Shaping a nanobody against ribonuclease VapC

A surface that mixes charged and greasy groups poses a chemical problem: a partner must cover the nonpolar parts without stranding polar groups away from water. The site here, on ribonuclease VapC from Acidobacteriota, is such a surface, with acidic and basic helix residues beside a largely hydrophobic loop. The binder is a 115-residue nanobody. All structures and binding effects described here come from computation, not experiment.

Target sequence: MNNNDVFLIDTSAWILVLRRDAPEKVKALVDQLLARDLAATTDVIFLELLAGSKTEKEFEELKQDLEAVLHFPIIQEFWIKAARLYFALRRKGITVPTIDVLIATIAIENGAGVVHADQHFDMLSQHTELKTRNLLQVV

Starting nanobody: QVQLVESGGGLVQAGGSLRLSCAASGFTVSTVPMAWYRQAPGKEREWVAAIMNKDGNQKYADSVKGRFTISRDNAKNTVYLQMNSLKPEDTAVYYCYVYYGGYYWGQGTQVTVSA

Co-folded model of the target and the binder:
């Protein structure tokens, strides 16, 4: 990873930023990542955002916006790595949704962090090398 | 049809250099980020370097930083990976990668670095 760390922008962060009443500071942080080529996505985030669209216009705009950022492929071994991480966390009494574990695995394996608005990623960062930025803590 | 064709792999002694090329067709290389991945025998494919669509900013894995340089030639629609100070640990099949409405990989080019 270089000096300008890349971040997977989690679905929770996108949902927050796309709200009409989104805090300006939160919008500005994500806009800055996009403008500096520091944003990435992956298929599960792509799926969640597009599937949650309310209109054809929103669907097409999100699709176009996401096409322009770095996409991390879900390499076949990542499924097993995510399953093992989930299993290990459960044995410690830590329950995090499997999709969040997969997103964390993709980020770690590509040397990237996660920008999010979902406390599960903060939990993951406490038990892995995952770097995170929680948008709910931006003032 | 999006197509990526790698070339430039080969056998080289440790400390040597190689330049890989990825000729792209079906899209314009400057419009989306492009990347190199590699896969050593018995290991999973790992990210090596990326060149971003805006301003051509480069990103590198820590294991190759300072030794490898990714670049592009928009007139030839081609992305390069200049590999210097090669180590036996760099031995792998190197793949060019792009996301353009789907994931596309080249066929790979073998790089073998002998001690």
């Amino acid at each position: 990873m270089n000096n300008n760390d890349v971040f997977l922008i989690d679905t929770s962060a996108w949902i927050l930023v796309l709200r009409r009443d989104a805090p300006e500071k939160v919008k500005a942080l994500v806009d800055q990542l996009l403008a500096r080529d520091l944003a990435a996505t992956t298929d599960v985030i792509f799926l969640e955002l597009l599937a949650g669209s309310k209109t054809e216009k929103e669907f097409e705009e999100l699709k176009q916006d996401l096409e322009a950022v770095l996409h991390f492929p879900i390499i076949q071994e990542f499924w097993i790595k995510a399953a093992r991480l989930y299993f290990a966390l459960r044995r410690k009494g830590i329950t995090v949704p499997t999709i969040d574990v997969l997103i964390a695995t993709i980020a770690i394996e590509n040397g990237a962090g996660v920008v999010h608005a979902d406390q599960h990623f903060d939990m993951l960062s406490q038990h892995t090398e995952l770097k995170t930025r929680n948008l709910l803590q931006v003032v | 049809q999006v197509q990526l064709v790698e070339s430039g792999g080969g056998l080289v002694q440790a400390g040597g250099s190689l330049r890989l090329s990825c000729a792209a067709s079906g899209f314009t290389v400057s419009t989306v980020p492009m990347a190199w991945y590699r896969q050593a025998p018995g290991k999973e494919r790992e990210w090596v370097a990326a060149i971003m669509n805006k301003d051509g900013n480069q990103k590198y894995a820590d294991s190759v930083k300072g030794r490898f340089t990714i670049s592009r030639d928009n007139a030839k629609n081609t992305v390069y990976l200049q590999m210097n100070s090669l180590k036996p640990e760099d031995t792998a099949v190197y793949y060019c990668y792009v996301y353009y409405g789907g994931y596309y990989w080249g066929q790979g080019t073998q790089v073998t670095v002998s001690a």

Numbering runs sequentially along each chain rather than following an antibody scheme. Every substitution is in the binder, and each variant is built on and compared with the reference, the best design so far.

1. Q: In CDR3, Tyr97 and Tyr103 both lie against target Pro73. Tyr97 hydrogen-bonds to the target's His71 backbone, and Tyr103 to its Asp43 and Phe72 backbone. What do Y97R and Y103M do together? A: They are predicted to destabilize the complex severely, and no reliable binding arrangement emerges. Removing both rings probably strips support from around Pro73, though the two effects cannot be separated.

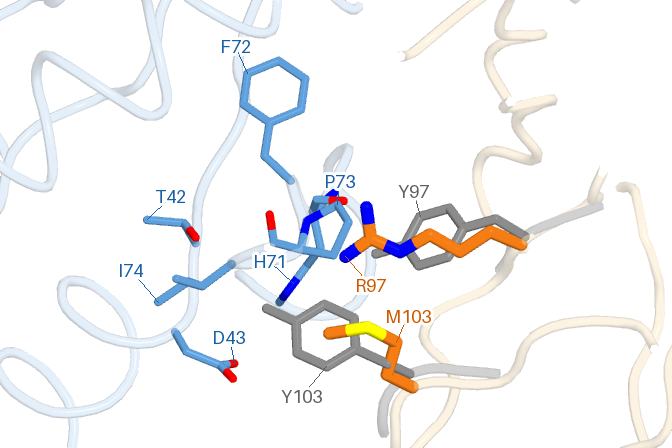
Y97R and Y103M overlaid on the earlier pose near target Asp43, His71 and Pro73, with old side chains gray, new ones orange and target residues blue. Throughout, dashed lines are the polar contacts of just the one model drawn; the text follows the consensus of the predictions, so the two can differ.

2. Q: Val32 in CDR1 grazes target Glu67, and Asn53 in CDR2 grazes target Ala68. How does V32A with N53F fare? A: Predicted binding is reduced. Phe53 rests against target Ala68, while Ala32 makes no lasting contact. The shortened side chain, the bulky ring or both could be responsible.

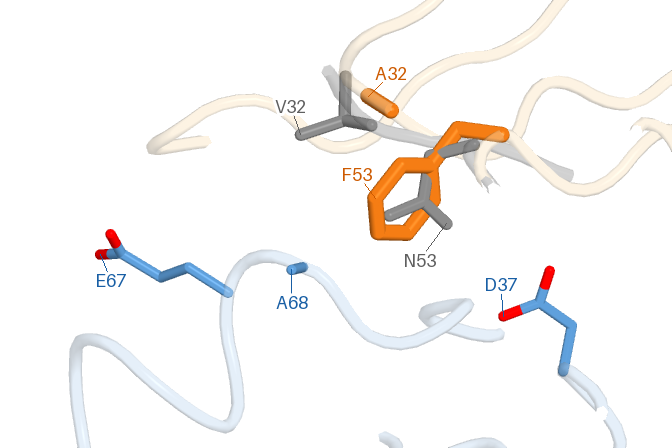
N53F and V32A with target Asp37, Glu67 and Ala68.

3. Q: In CDR3, Tyr99 lies against target Glu67 and His71, and Gly101 just reaches that Glu67. What follows from Y99F with G101T? A: A large predicted loss, with no dependable placement of the nanobody. A branched threonine might restrict a loop where glycine allows freedom, but the missing hydroxyl could also matter.

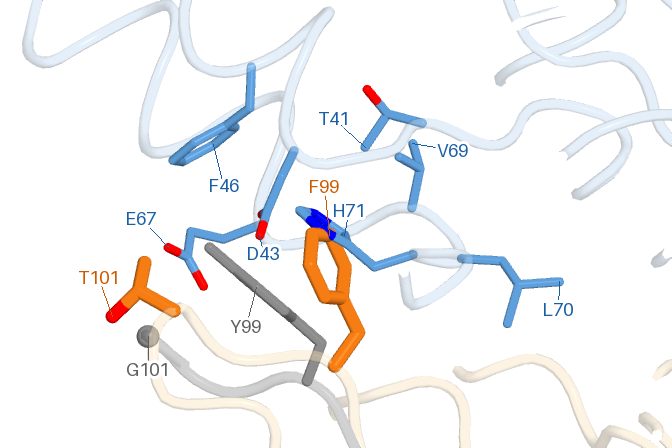
Y99F and G101T overlaid on the earlier pose near target Asp43, Phe46, Glu67 and His71.

4. Q: Lys54 in CDR2 leans on target Asp37, and Gly101 skims target Glu67. What about K54A with G101L? A: The pair is predicted to impair binding. Ala54 has no steady partner, and Leu101 still only skims Glu67. The variant seems to give up a positive charge near an acid for little in return.

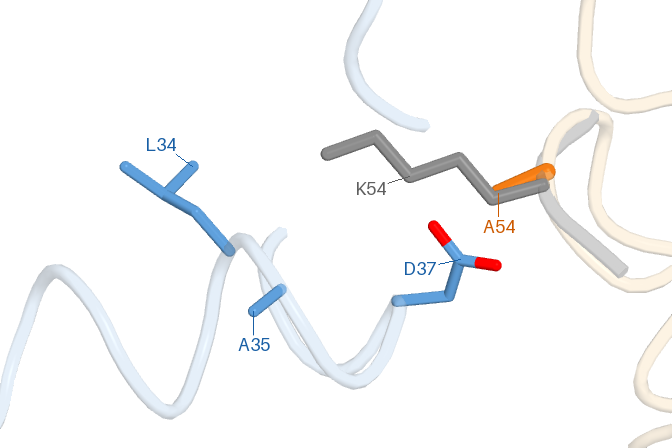
K54A with target Leu34, Ala35 and Asp37.

5. Q: Gly101 has only its faint contact, whereas Tyr103 engages target Asp43, Phe72 and Pro73. What happens with G101E and Y103E? A: Predicted binding is improved, and this variant becomes the reference. Glu101 forms a salt bridge with target Lys63 and a backbone hydrogen bond to target Glu67. Further off, binder Met52, Lys59 and Asp62 gain contacts with target Leu70, Asp37 and Asn2, respectively, while binder Tyr37 and Tyr97 lose hydrogen bonds. The gains apparently outweigh these losses and the like charges now nearby, target Glu67 for Glu101 and target Asp43 for Glu103. Neither substitution can be credited alone.

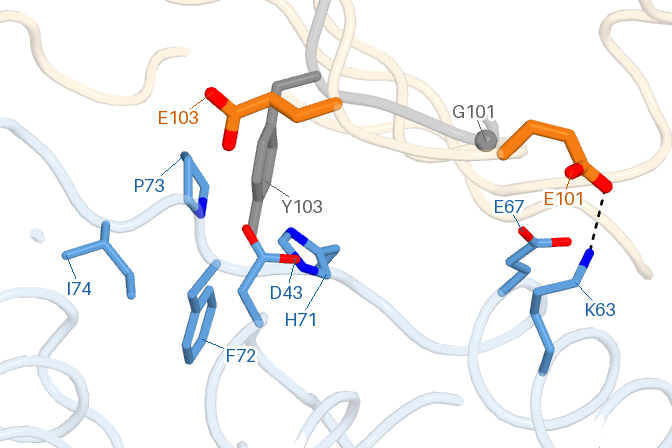
Y103E and G101E with target Asp43, Lys63, Glu67 and Pro73.

6. Q: Pro33 in CDR1 nestles against target Ala68, Val69 and Leu70. What is the effect of P33Y alone? A: It is predicted to destabilize the complex greatly, leaving no trustworthy pose. With this reference's neighboring side chains, the larger ring may be hard to accommodate.

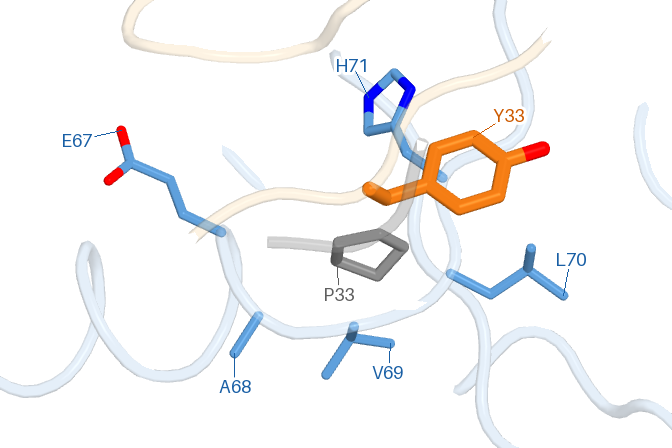
P33Y with the target stretch from Glu67 to His71.

7. Q: Val32 now sits against target Glu67. What does V32A do by itself? A: Predicted binding falls sharply. Ala32 has no stable contact, binder Tyr99 leaves target Asp43 and Glu67, and binder Glu101 loses its backbone hydrogen bond. Valine therefore seems to help seat CDR3 as well as touching the target itself.

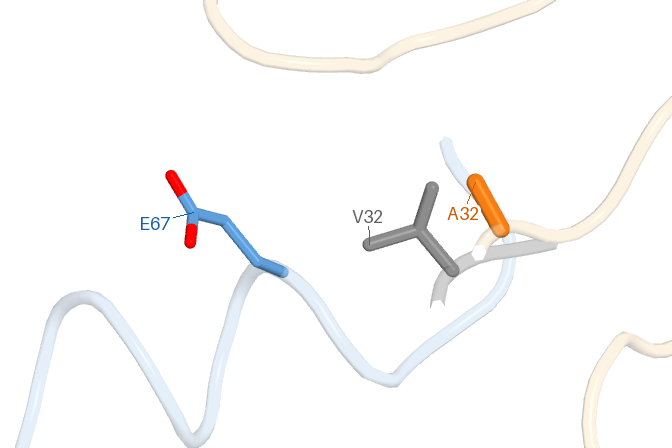
V32A with target Glu67.

8. Q: Val32 and Pro33 together cover the target from Glu67 to Leu70. How do V32N and P33N compare? A: The result is a large predicted loss. Asn33 hydrogen-bonds to the target's Val69 backbone and binder Glu103 gains contacts, but Asn32 finds no steady partner and Glu101 again loses its backbone bond. Small polar amides probably replace the nonpolar packing poorly.

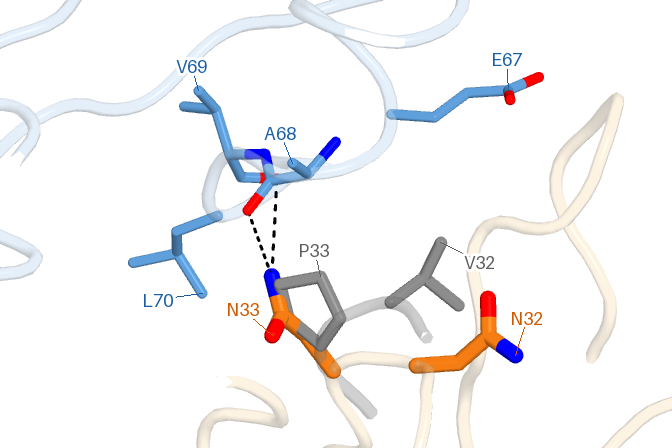
P33N and V32N with target Glu67, Ala68, Val69 and Leu70.

9. Q: Asn57 in CDR2 hydrogen-bonds to target Asp37, and Tyr100 in CDR3 brushes target Glu67. What comes of N57R with Y100Q? A: Predicted binding is much reduced. Yet Arg57 forms a salt bridge with Asp37 and hydrogen-bonds to the backbone of target Ala35 and Arg36, while Gln100 loses touch. The contacts do not explain so large a drop; the tyrosine may matter more than its light contact suggests.

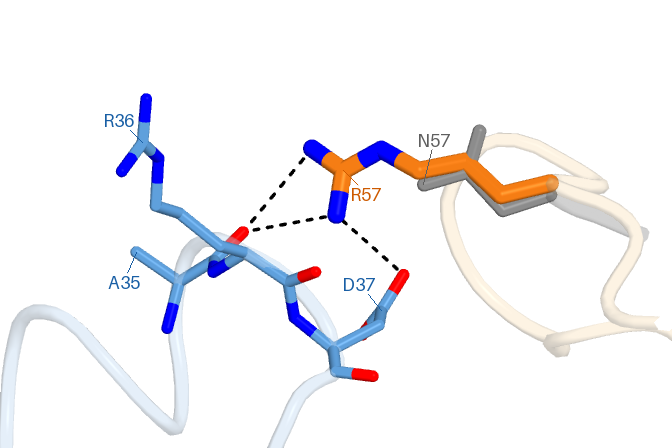
N57R with target Ala35, Arg36 and Asp37.

10. Q: Ala50 in CDR2 is only just in reach of target Leu70, as Tyr100 is of target Glu67. What do A50L and Y100D bring? A: They are predicted to impair binding badly. Leu50 meets Leu70, Asp100 makes no lasting contact, and the nanobody shifts, gaining framework contacts but losing the hydrogen bonds from Asn57 and Lys59 to target Asp37. Leucine may wedge the partners apart, or aspartate may be repelled by Glu67.

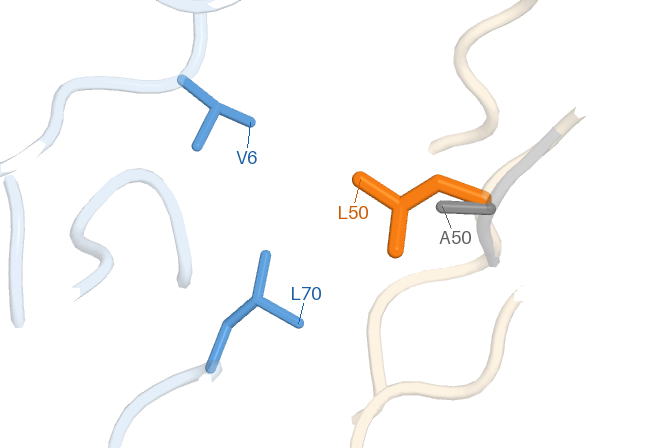
A50L near target Val6 and Leu70, with the old binder overlaid on the new pose.

11. Q: Tyr99 now hydrogen-bonds to target Asp43 and lies against target Phe46, Glu67 and His71. What does Y99F do alone? A: It is predicted to stabilize the complex and is carried into the reference. Phe99 stays against Phe46 and His71, so the ring seems to be what counts, and the hydroxyl's bond may not repay its removal from water. The loss in variant 3 may thus reflect Thr101 or the different background.

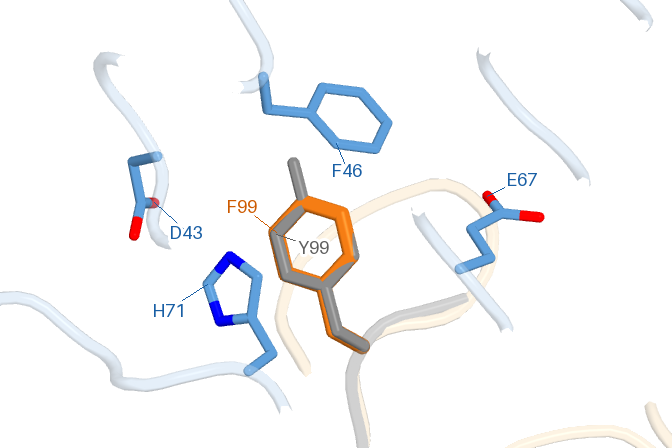
Y99F with target Asp43, Phe46, Glu67 and His71.

12. Q: Val32 still rests on the acidic target Glu67. What is the result of V32R? A: A predicted loss. Arg32 does form a salt bridge with Glu67, and binder Glu103 gains contacts, but the backbone bond from binder Glu101 disappears, as it does with Ala32 and Asn32. Valine's compact shape seems more useful here than a complementary charge.

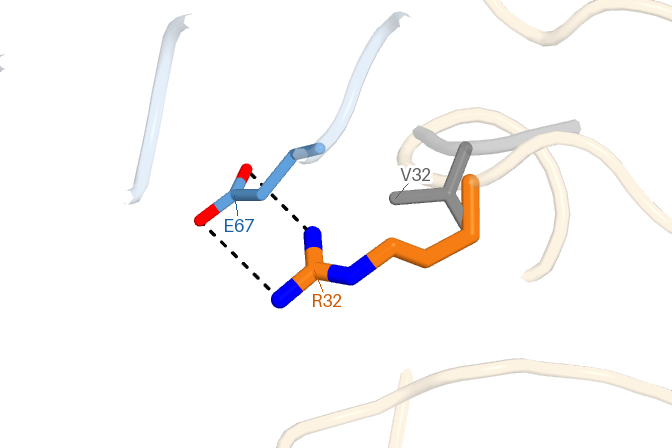
V32R with target Glu67.

13. Q: Ala50 lightly touches target Leu70, while Tyr97 hydrogen-bonds to target His71 and lies on target Pro73. How does A50M with Y97W fare? A: Predicted binding drops steeply, and the model cannot place the nanobody with confidence. Both side chains grow and Tyr97's hydroxyl goes, so crowding or a lost hydrogen bond is plausible.

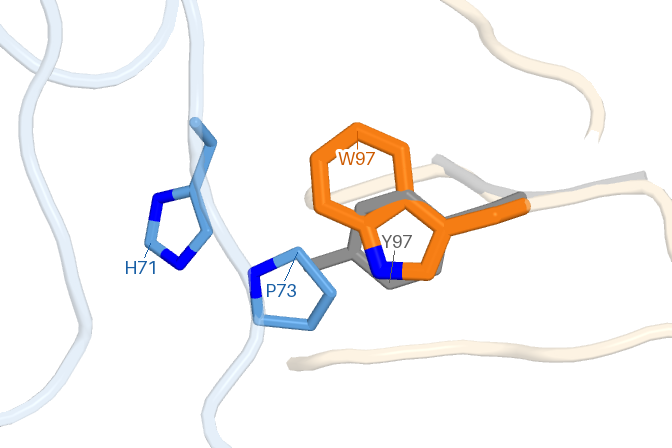
Y97W with target His71 and Pro73.

14. Q: Pro33 contacts target Ala68, Val69 and Leu70, and Asn53 grazes the same Ala68. What happens when P33Y comes with N53A? A: The pair is predicted to improve binding and gives a new reference. Tyr33 lies along target Val69, Leu70 and His71, with a main-chain hydrogen bond to the backbone of target Glu67, and Ala53 settles against Ala68. Binder Phe99, Tyr100 and Glu101 also gain packing. The contrast with variant 6 shows that context matters: the smaller Ala53, the inherited Phe99 or both may let the tyrosine fit.

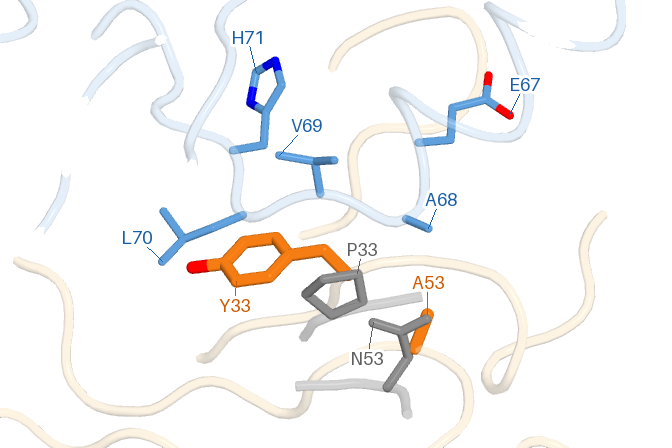
P33Y and N53A with the target stretch from Glu67 to His71.

15. Q: Glu101 lies against target Lys63, forms a salt bridge with it and bonds through its backbone to target Glu67. What does E101V do? A: It is predicted to destabilize the complex strongly. Val101 keeps the backbone bond but loses Lys63, and binder Val32 slips off Glu67. This points to the charge pair as important, consistent with the losses in variants carrying uncharged Thr101 or Leu101.

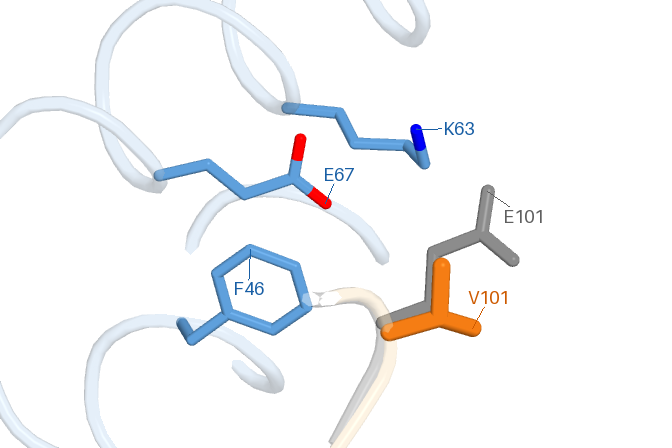
E101V with target Phe46, Lys63 and Glu67.

16. Q: Tyr33 spans target Val69 to His71 and bonds to the target's Glu67 backbone. What follows from Y33N? A: A large predicted loss, with no well-defined pose. Asparagine could in principle make the same main-chain bond, so the ring's broad packing is probably what is missed.

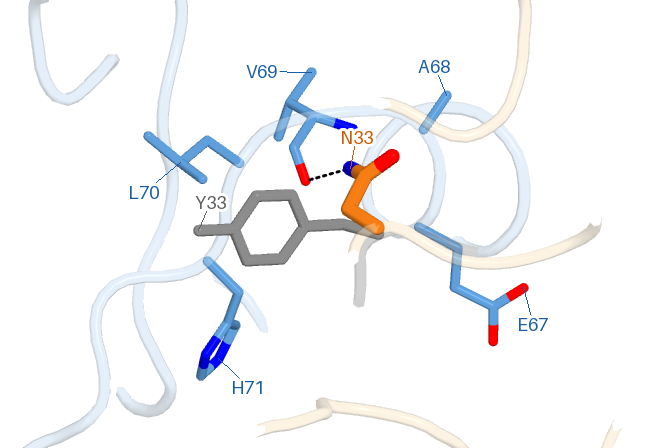
Y33N with the target stretch from Glu67 to His71.

The best design overall is variant 14, carrying P33Y, N53A, Y99F, G101E and Y103E. It has a confidently modelled interface and a large predicted gain over the starting nanobody.

Final nanobody: QVQLVESGGGLVQAGGSLRLSCAASGFTVSTVYMAWYRQAPGKEREWVAAIMAKDGNQKYADSVKGRFTISRDNAKNTVYLQMNSLKPEDTAVYYCYVFYEGEYWGQGTQVTVSA

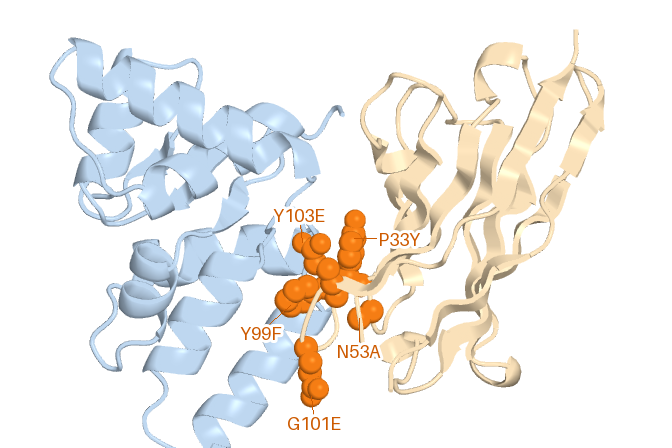
The whole final complex, with the target pale blue, the binder pale orange and side chains that differ from the start as orange spheres.

For this target, the predictions favor close packing along its stretch from Glu67 to Pro73. On the binder, that means compact Val32 against target Glu67, Phe99 against target Phe46 and His71, and Tyr33 along target Val69 to His71, the last favored only in the company of Ala53 and Phe99. Binder Tyr97 and Trp105 cover target Pro73. Among polar contacts, the clearest preference is for an acid at binder position 101, facing target Lys63. Binder Asn57 and Lys59 hydrogen-bond to target Asp37, and binder Glu103 is tolerated beside target Asp43, though its own contribution is never isolated.

The predictions disfavor alanine or arginine at binder position 32, asparagine at 33 and valine at 101. Enlarging Ala50 or replacing Lys54, Tyr97 or Tyr100 also looks risky, although that evidence comes only from paired substitutions. A new salt bridge is no assurance of a predicted gain: the models favor charge pairs that leave the neighboring packing and backbone hydrogen bonds in place.